The target is MntR, a transcriptional regulator from Puniceicoccales. Its site is a largely helical surface, where alanine, valine and leucine side chains lie among charged and polar ones. The binder is a nanobody of 112 residues, numbered sequentially rather than by an antibody scheme. All structures and binding effects here are computed, and experiments might show otherwise.

Target sequence: MATGNDNQTAARRHQRVRRQHSNELAQDYVEAIYDLIEAGQVARVTDLQEIFGVTHVSVVRALQRFEKRGLLDRSGDGLQLTDEGRKMAAASAVRHNLVVDFLRAIGVSETQAHADAEGLEHHISDETLAAMKRLLEAKLKIKN

Starting nanobody: EVQLVESGGGLVQAGGSLRLSCVASGIISSLNFMAWYRQPPGNERDWVATILPGGIIYADSVKGRFTVSRDNAKNTLYLQMNSLEPEDTATYYCWDFLTNIWGQGTLVTVSS

This is the structural model for those sequences.
């Protein structure tokens, strides 16, 4: 029969999955807002609805959570990123390009590496990313 | 093995300019996946810019005034700082994401 330890372990796994999805969503949102602003646009809720294919309510709820986390500011003309939000957007871009470089290093074509990175970048654990970094570091030393 | 050495700091009057250098040794890279940080006196380190293959992402507080550039032949990353203000006073560090190595820093003091 299942023990209380089994229930507690499942609850911990469920909480970890929820936190991972929330962090993934935050990265997606700050990255999208960053891209809109850098393209010279005013980032609006309707832009995010179109980009993510979700309802207005879903976008507003997500933005409220991310504003509480200090990643963005909703009070001005359009959405703005705080420096913490811009730092997160930059970290997301590092993750994407690192995955591309890793895939290229193991023989994947440029085009496919970018496509695969788009699918992978939000699902790679910190442990996996660390392993990729170590392999890339080792490959750079071999080229020396 | 990997070492980062910042230089170019000093005393400058408000409105002035400085160019910082970060020399990377022990790395064969295109000077990507690196960052500039600064630590104002008595405060935490603040993010300044992140260097990517496709471009540079800047903190809002320095955008338009600071510019990152590379000289791959010299394995050197530059931070050109223009229109300096007293609040830019800090020790500036470069950092390499792949190795998690920090430089020792270079002090910039902006006087009014």
């Amino acid at each position: 029969m299942a023990t209380g330890n089994d229930n507690q372990t499942a609850a911990r796994r469920h909480q970890r999955v929820r936190r991972q999805h929330s962090n993934e969503l935050a990265q997606d949102y700050v990255e999208a807002i960053y891209d809109l602003i850098e393209a010279g646009q005013v980032a609006r809720v309707t832009d995010l609805q179109e980009i993510f294919g979700v309802t207005h309510v879903s976008v507003v709820r997500a933005l409220q959570r991310f504003e509480k986390r200090g990643l963005l500011d909703r009070s001005g003309d359009g959405l703005q990123l705080t420096d913490e939000g811009r730092k997160m957007a930059a970290a997301s871009a590092v993750r994407h390009n690192l995955v591309v470089d890793f895939l290229r290093a193991i023989g994947v074509s440029e085009t496919q590496a970018h496509a695969d990175a788009e699918g992978l970048e939000h699902h790679i654990s910190d442990e996996t990313l660390a392993a990729m970094k170590r392999l890339l570091e080792a490959k750079l030393k071999i080229k020396n | 093995e990997v070492q980062l050495v910042e230089s170019g700091g000093g005393l400058v009057q408000a409105g002035g300019s400085l160019r910082l250098s970060c020399v990377a040794s022990g790395i064969i890279s295109s000077l990507n996946f690196m960052a500039w940080y600064r630590q104002p006196p008595g405060n935490e380190r603040d993010w300044v810019a992140t260097i990517l293959p496709g471009g540079i992402i800047y903190a809002d507080s320095v955008k338009g005034r600071f510019t990152v550039s590379r000289d791959n032949a010299k394995n050197t990353l530059y931070l050109q700082m223009n229109s300096l203000e007293p609040e830019d006073t800090a020790t500036y560090y470069c950092w390499d994401f792949l190795t998690n190595i920090w430089g020792q820093g270079t002090l910039v003091t902006v006087s009014s």

In the starting complex, the nanobody's CDR2 lays Thr50, Leu52, Pro53 and Ile57 across target Tyr34, Ala90, Ala93, Val94 and Asn97. Phe33 of CDR1 and Phe97 of CDR3 both meet target Leu98. Each mutant is made from, and compared with, the best design so far, called the template.

Introduced together, isoleucine 28 to leucine and leucine 52 to methionine are a large setback for predicted binding. In the template, Ile28 of CDR1 has no lasting contact, while Leu52 rests on target Ala93 and Val94. The mutant cannot be placed reliably on the target, and neither edit can be blamed alone.

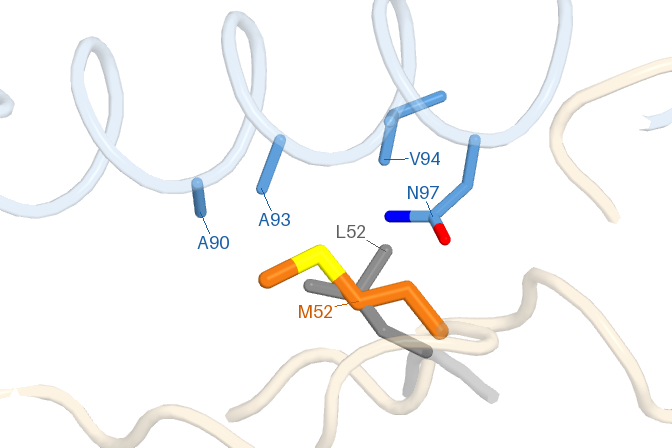
Leucine 52 to methionine is overlaid on the template's pose near target Ala93 and Val94, with the old side chain gray, the new one orange and target residues blue. These views use one predicted model apiece and draw its polar contacts as dashes; the text counts only contacts that most of the models share.

If the template is edited by leucine 52 to alanine, it is expected to bind much less strongly. No dependable binding mode emerges. A lone methyl group probably cannot cover target Ala93 and Val94 as leucine does.

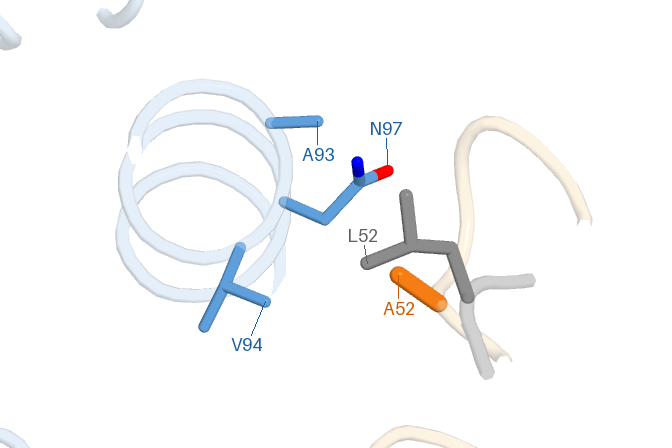
Leucine 52 to alanine is overlaid on the template's pose beside target Ala93, Val94 and Asn97.

With leucine 52 to phenylalanine, predicted binding gets much worse. The nanobody's placement again becomes uncertain. Since both a smaller and a larger side chain fare badly, this template seems to depend on leucine's particular fit against target Ala93 and Val94.

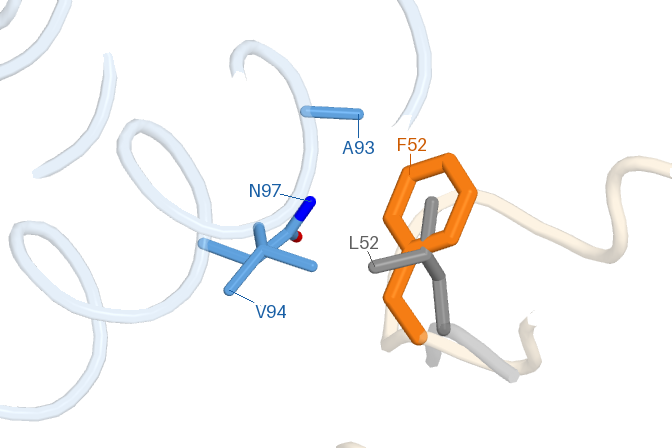
Leucine 52 to phenylalanine is overlaid on the template's pose beside target Ala93, Val94 and Asn97.

The model suggests that isoleucine 57 to phenylalanine leaves affinity far lower than before. Ile57 lies against target Tyr34 and Ala90, where a rigid ring may be too bulky, although there is no trustworthy mutant complex to inspect.

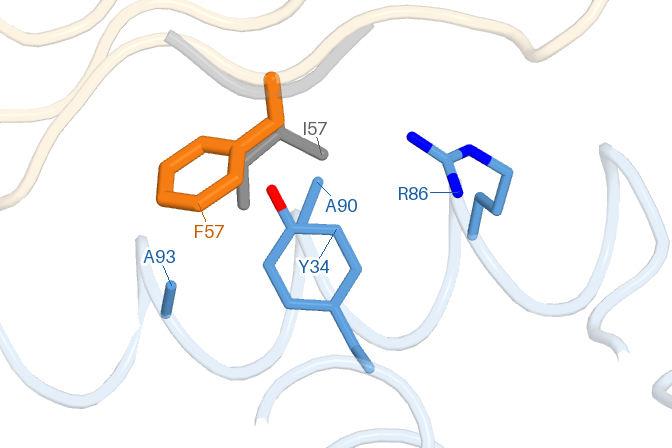
Isoleucine 57 to phenylalanine is set on the template's pose among target Tyr34, Arg86, Ala90 and Ala93.

For isoleucine 57 to leucine, the computed verdict is strongly destabilizing for binding. The mutant has no well-defined position on the target. Because the edit keeps the volume and moves only the branch point, shape appears to matter next to target Tyr34 and Ala90.

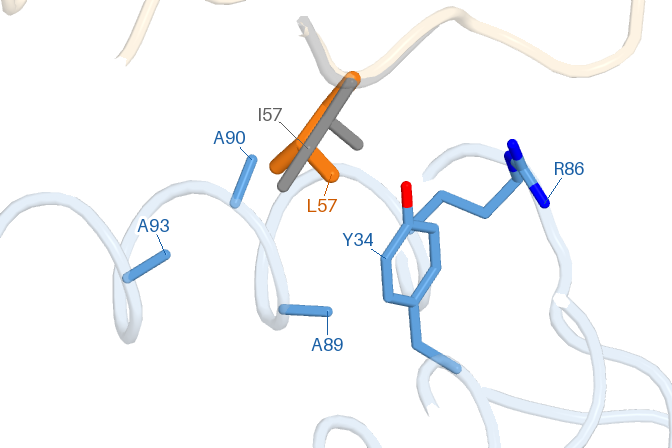
Isoleucine 57 to leucine is set on the template's pose near target Tyr34, Ala89 and Ala90.

Introduced into CDR1, serine 30 to threonine and phenylalanine 33 to tyrosine are a predicted improvement for binding. Ser30 has no steady partner, whereas Thr30 hydrogen-bonds to target Glu137. Tyr33 keeps the ring's contacts with target Asn97 and Leu98, adds Val94 and Lys133, and forms a hydrogen bond to Asp101, a natural acceptor for a hydroxyl.

Elsewhere, nanobody Asp96 gains a salt bridge to target Lys133, while nanobody Pro53 and Phe97 give up some packing. This mutant alone cannot apportion the credit, and both edits enter the template.

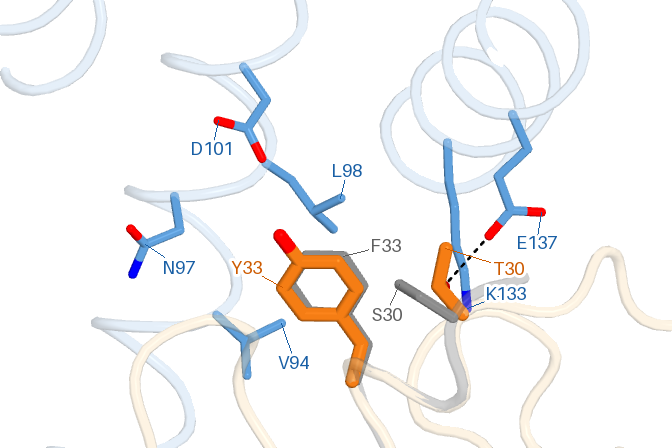
Serine 30 to threonine and phenylalanine 33 to tyrosine appear with target Asn97, Leu98, Asp101 and Glu137.

If the new template is edited by tyrosine 33 to phenylalanine, it is expected to bind about as strongly. The hydrogen bond to target Asp101 and the salt bridge from nanobody Asp96 disappear, but nanobody Pro53 and Phe97 recover their packing, perhaps in compensation. This points to Thr30 as the main source of the preceding gain. The template keeps Tyr33.

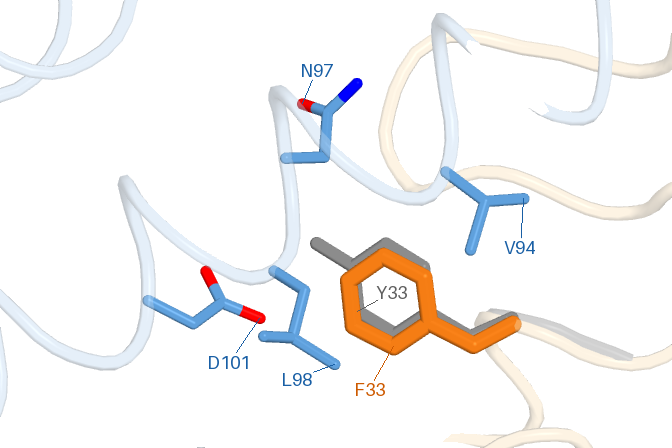
Tyrosine 33 to phenylalanine appears with target Val94, Asn97, Leu98 and Asp101.

When it comes to isoleucine 28 to lysine, predicted binding stays about where it was. Ile28 by now leans on target Glu137 and Lys141, while lysine only grazes Glu137 and Asn144. This peripheral packing seems to contribute little, and the edit is not kept.

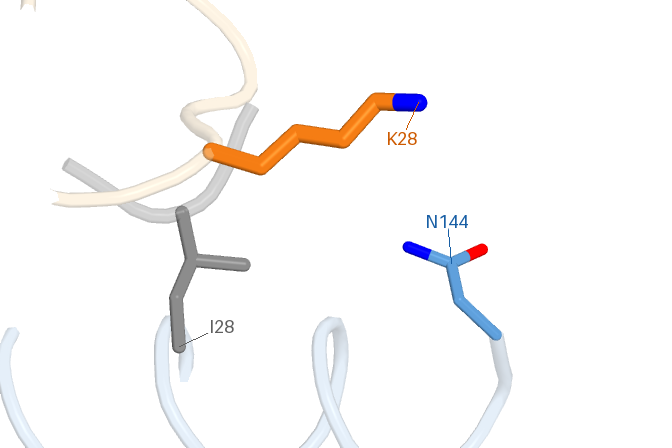
Isoleucine 28 to lysine is shown with target Asn144.

The model suggests that leucine 52 to phenylalanine, made in the present template, leaves affinity higher than before. The ring rests on target Ala93, where leucine also reaches Val94. Nanobody Pro53 regains target Asn97, while the salt bridge from nanobody Asp96 and some other packing are lost.

These contacts do not readily explain the gain. The same edit fares very badly in the starting design, so the CDR1 edits presumably let the interface accommodate the ring. Phe52 joins the template.

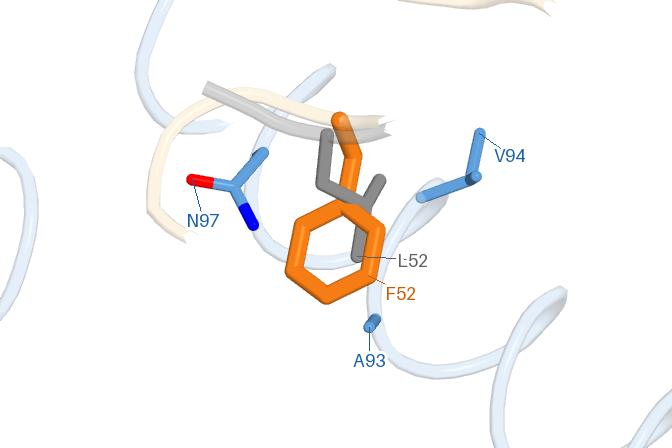
Leucine 52 to phenylalanine is shown with target Ala93, Val94 and Asn97.

For isoleucine 27 to proline, the computed verdict is roughly neutral for binding. This CDR1 isoleucine merely brushes target Leu140 and proline makes no lasting contact, so there is apparently little to lose. The template is unchanged.

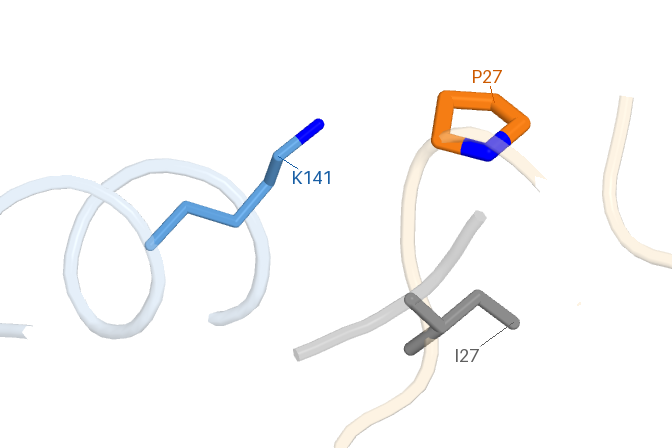
Isoleucine 27 to proline is shown with target Lys141.

Introduced together, phenylalanine 52 to lysine and threonine 99 to asparagine are a major setback for predicted binding. Lys52 still meets target Ala93, and CDR3 residue 99 skims target Glu137 in either form. Placing a charge on a nonpolar patch is a plausible cost, though the two edits are not separated.

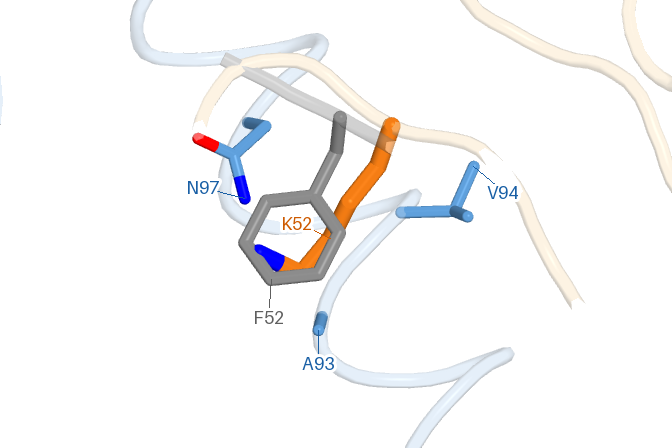
Phenylalanine 52 to lysine appears beside target Ala93, Val94 and Asn97.

If the template, now carrying Phe52, is edited by tyrosine 33 to phenylalanine, it is expected to bind far less strongly. Here Tyr33 hydrogen-bonds to target Asp101 and to the backbone of target Asn97 and Leu98. Without its hydroxyl, no reliable complex is found. A group that is dispensable alongside Leu52 thus seems to be an anchor alongside Phe52.

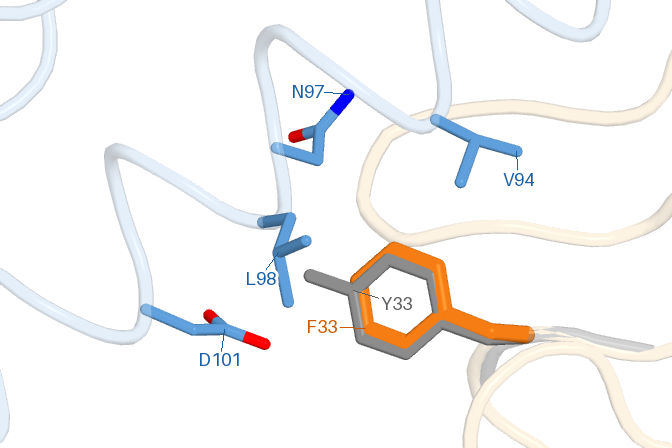
Tyrosine 33 to phenylalanine is overlaid on the template's pose near target Asn97, Leu98 and Asp101.

With tyrosine 33 to phenylalanine and isoleucine 57 to methionine combined, predicted binding gets much worse. The placement is too uncertain to tell whether methionine preserves the contacts with target Tyr34 and Ala90. Loss of the Tyr33 hydroxyl could account for the result by itself.

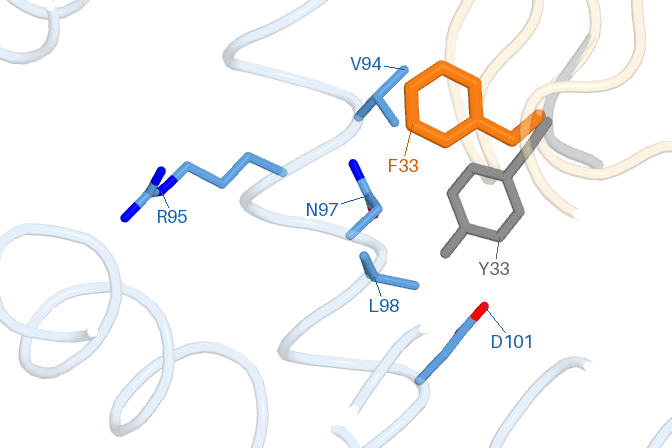
Tyrosine 33 to phenylalanine is set on the template's pose among target Val94, Arg95, Asn97, Leu98 and Asp101.

The model suggests that isoleucine 57 to methionine alone leaves affinity lower than before. Methionine retains target Tyr34 and Ala90 and also reaches Ala89, so lost contacts are no explanation. Its flexible chain may cost more to immobilize than the branched isoleucine.

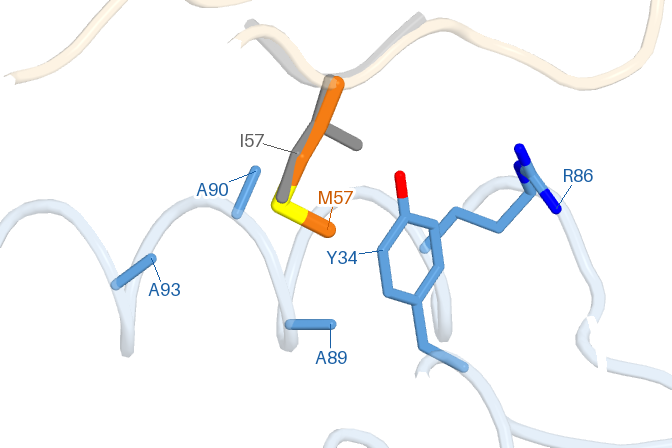
Isoleucine 57 to methionine appears with target Tyr34, Ala89 and Ala90.

For alanine 59 to histidine with threonine 99 to tyrosine, the computed verdict is destabilizing for binding. Ala59 of CDR2 lightly touches target Asp83 and Arg86, whereas histidine presses on Asp83. Tyr99 likewise turns a glancing contact with target Glu137 into a firm one. Either ring might deprive a carboxylate of water without adequate return.

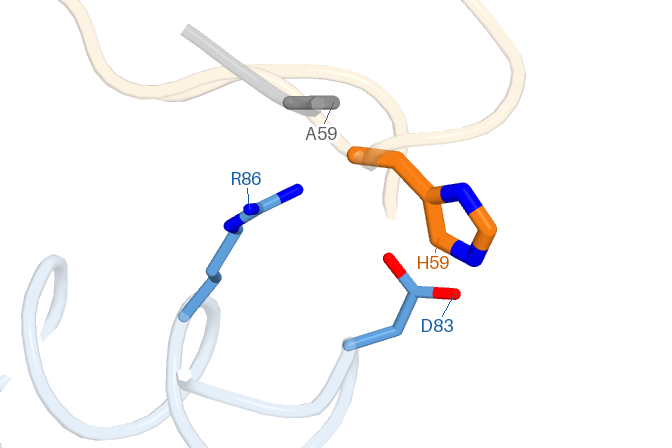
Alanine 59 to histidine appears with target Asp83 and Arg86.

Introduced into CDR2, proline 53 to lysine and isoleucine 57 to phenylalanine are a severe setback for predicted binding. Lys53 trades proline's contact with target Asn97 for a salt bridge to Asp101, and Phe57 spreads beyond target Tyr34 and Ala90 onto Ala89 and Ala93. Lost loop rigidity or crowding by the ring may outweigh these additions.

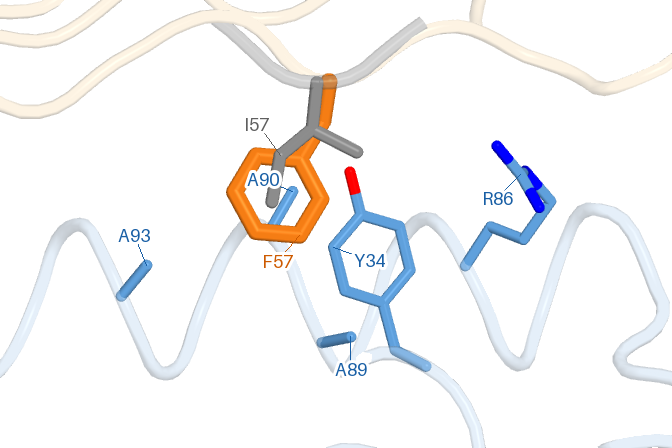
Isoleucine 57 to phenylalanine is shown among target Tyr34, Arg86, Ala89, Ala90 and Ala93.

If the template is edited by asparagine 100 to glutamate, it is expected to bind more strongly. Asn100 of CDR3 has no steady partner, while glutamate forms a salt bridge with target Lys133. The gain probably comes from pairing charges at a previously unused position, and the edit is kept.

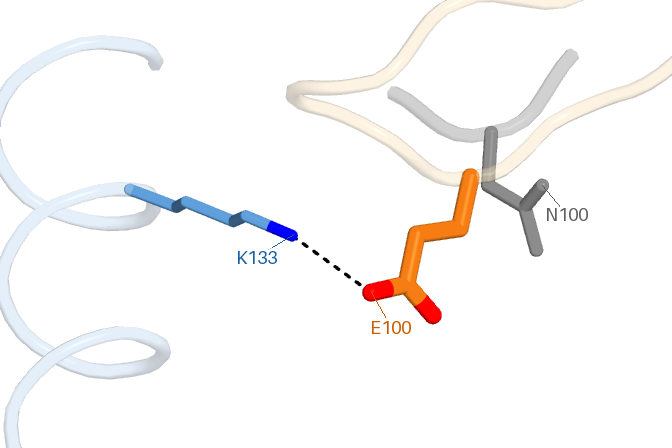
Asparagine 100 to glutamate is shown with target Lys133.

The best design overall carries Thr30, Tyr33, Phe52 and Glu100. Its interface is modelled with confidence, and it is predicted to bind far better than the starting nanobody.

Final nanobody: EVQLVESGGGLVQAGGSLRLSCVASGIISTLNYMAWYRQPPGNERDWVATIFPGGIIYADSVKGRFTVSRDNAKNTLYLQMNSLEPEDTATYYCWDFLTEIWGQGTLVTVSS

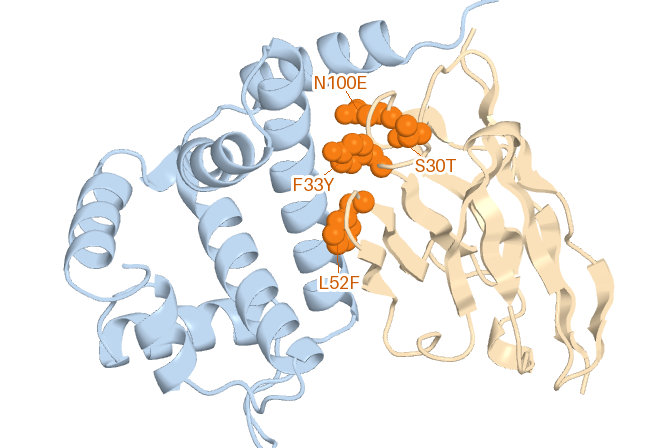
The final complex shows the target in pale blue and the nanobody in pale orange, with side chains that differ from the start as orange spheres.

For this target, the predictions favor a closely fitted nonpolar center with polar anchors around it. In the nanobody, that means isoleucine at 57 against target Tyr34 and Ala90, and phenylalanine at 52 over target Ala93 and Val94, provided Tyr33 is there to hydrogen-bond to target Asp101. They also favor glutamate at 100, opposite target Lys133, and threonine at 30, although its hydrogen bond does not persist in the final complex. Nanobody Trp47, Tyr58, Asp60 and Lys63 engage target Glu38, Asp83, Arg86 and Lys87, but their importance is untested.

The predictions disfavor alanine at nanobody position 52 and leucine, methionine or phenylalanine at 57. Lysine at 52 or 53 and rings at 59 and 99 are also suspect, though seen only in paired edits. Extra contacts alone do not ensure better predicted binding, and positions 33 and 52 are best chosen together.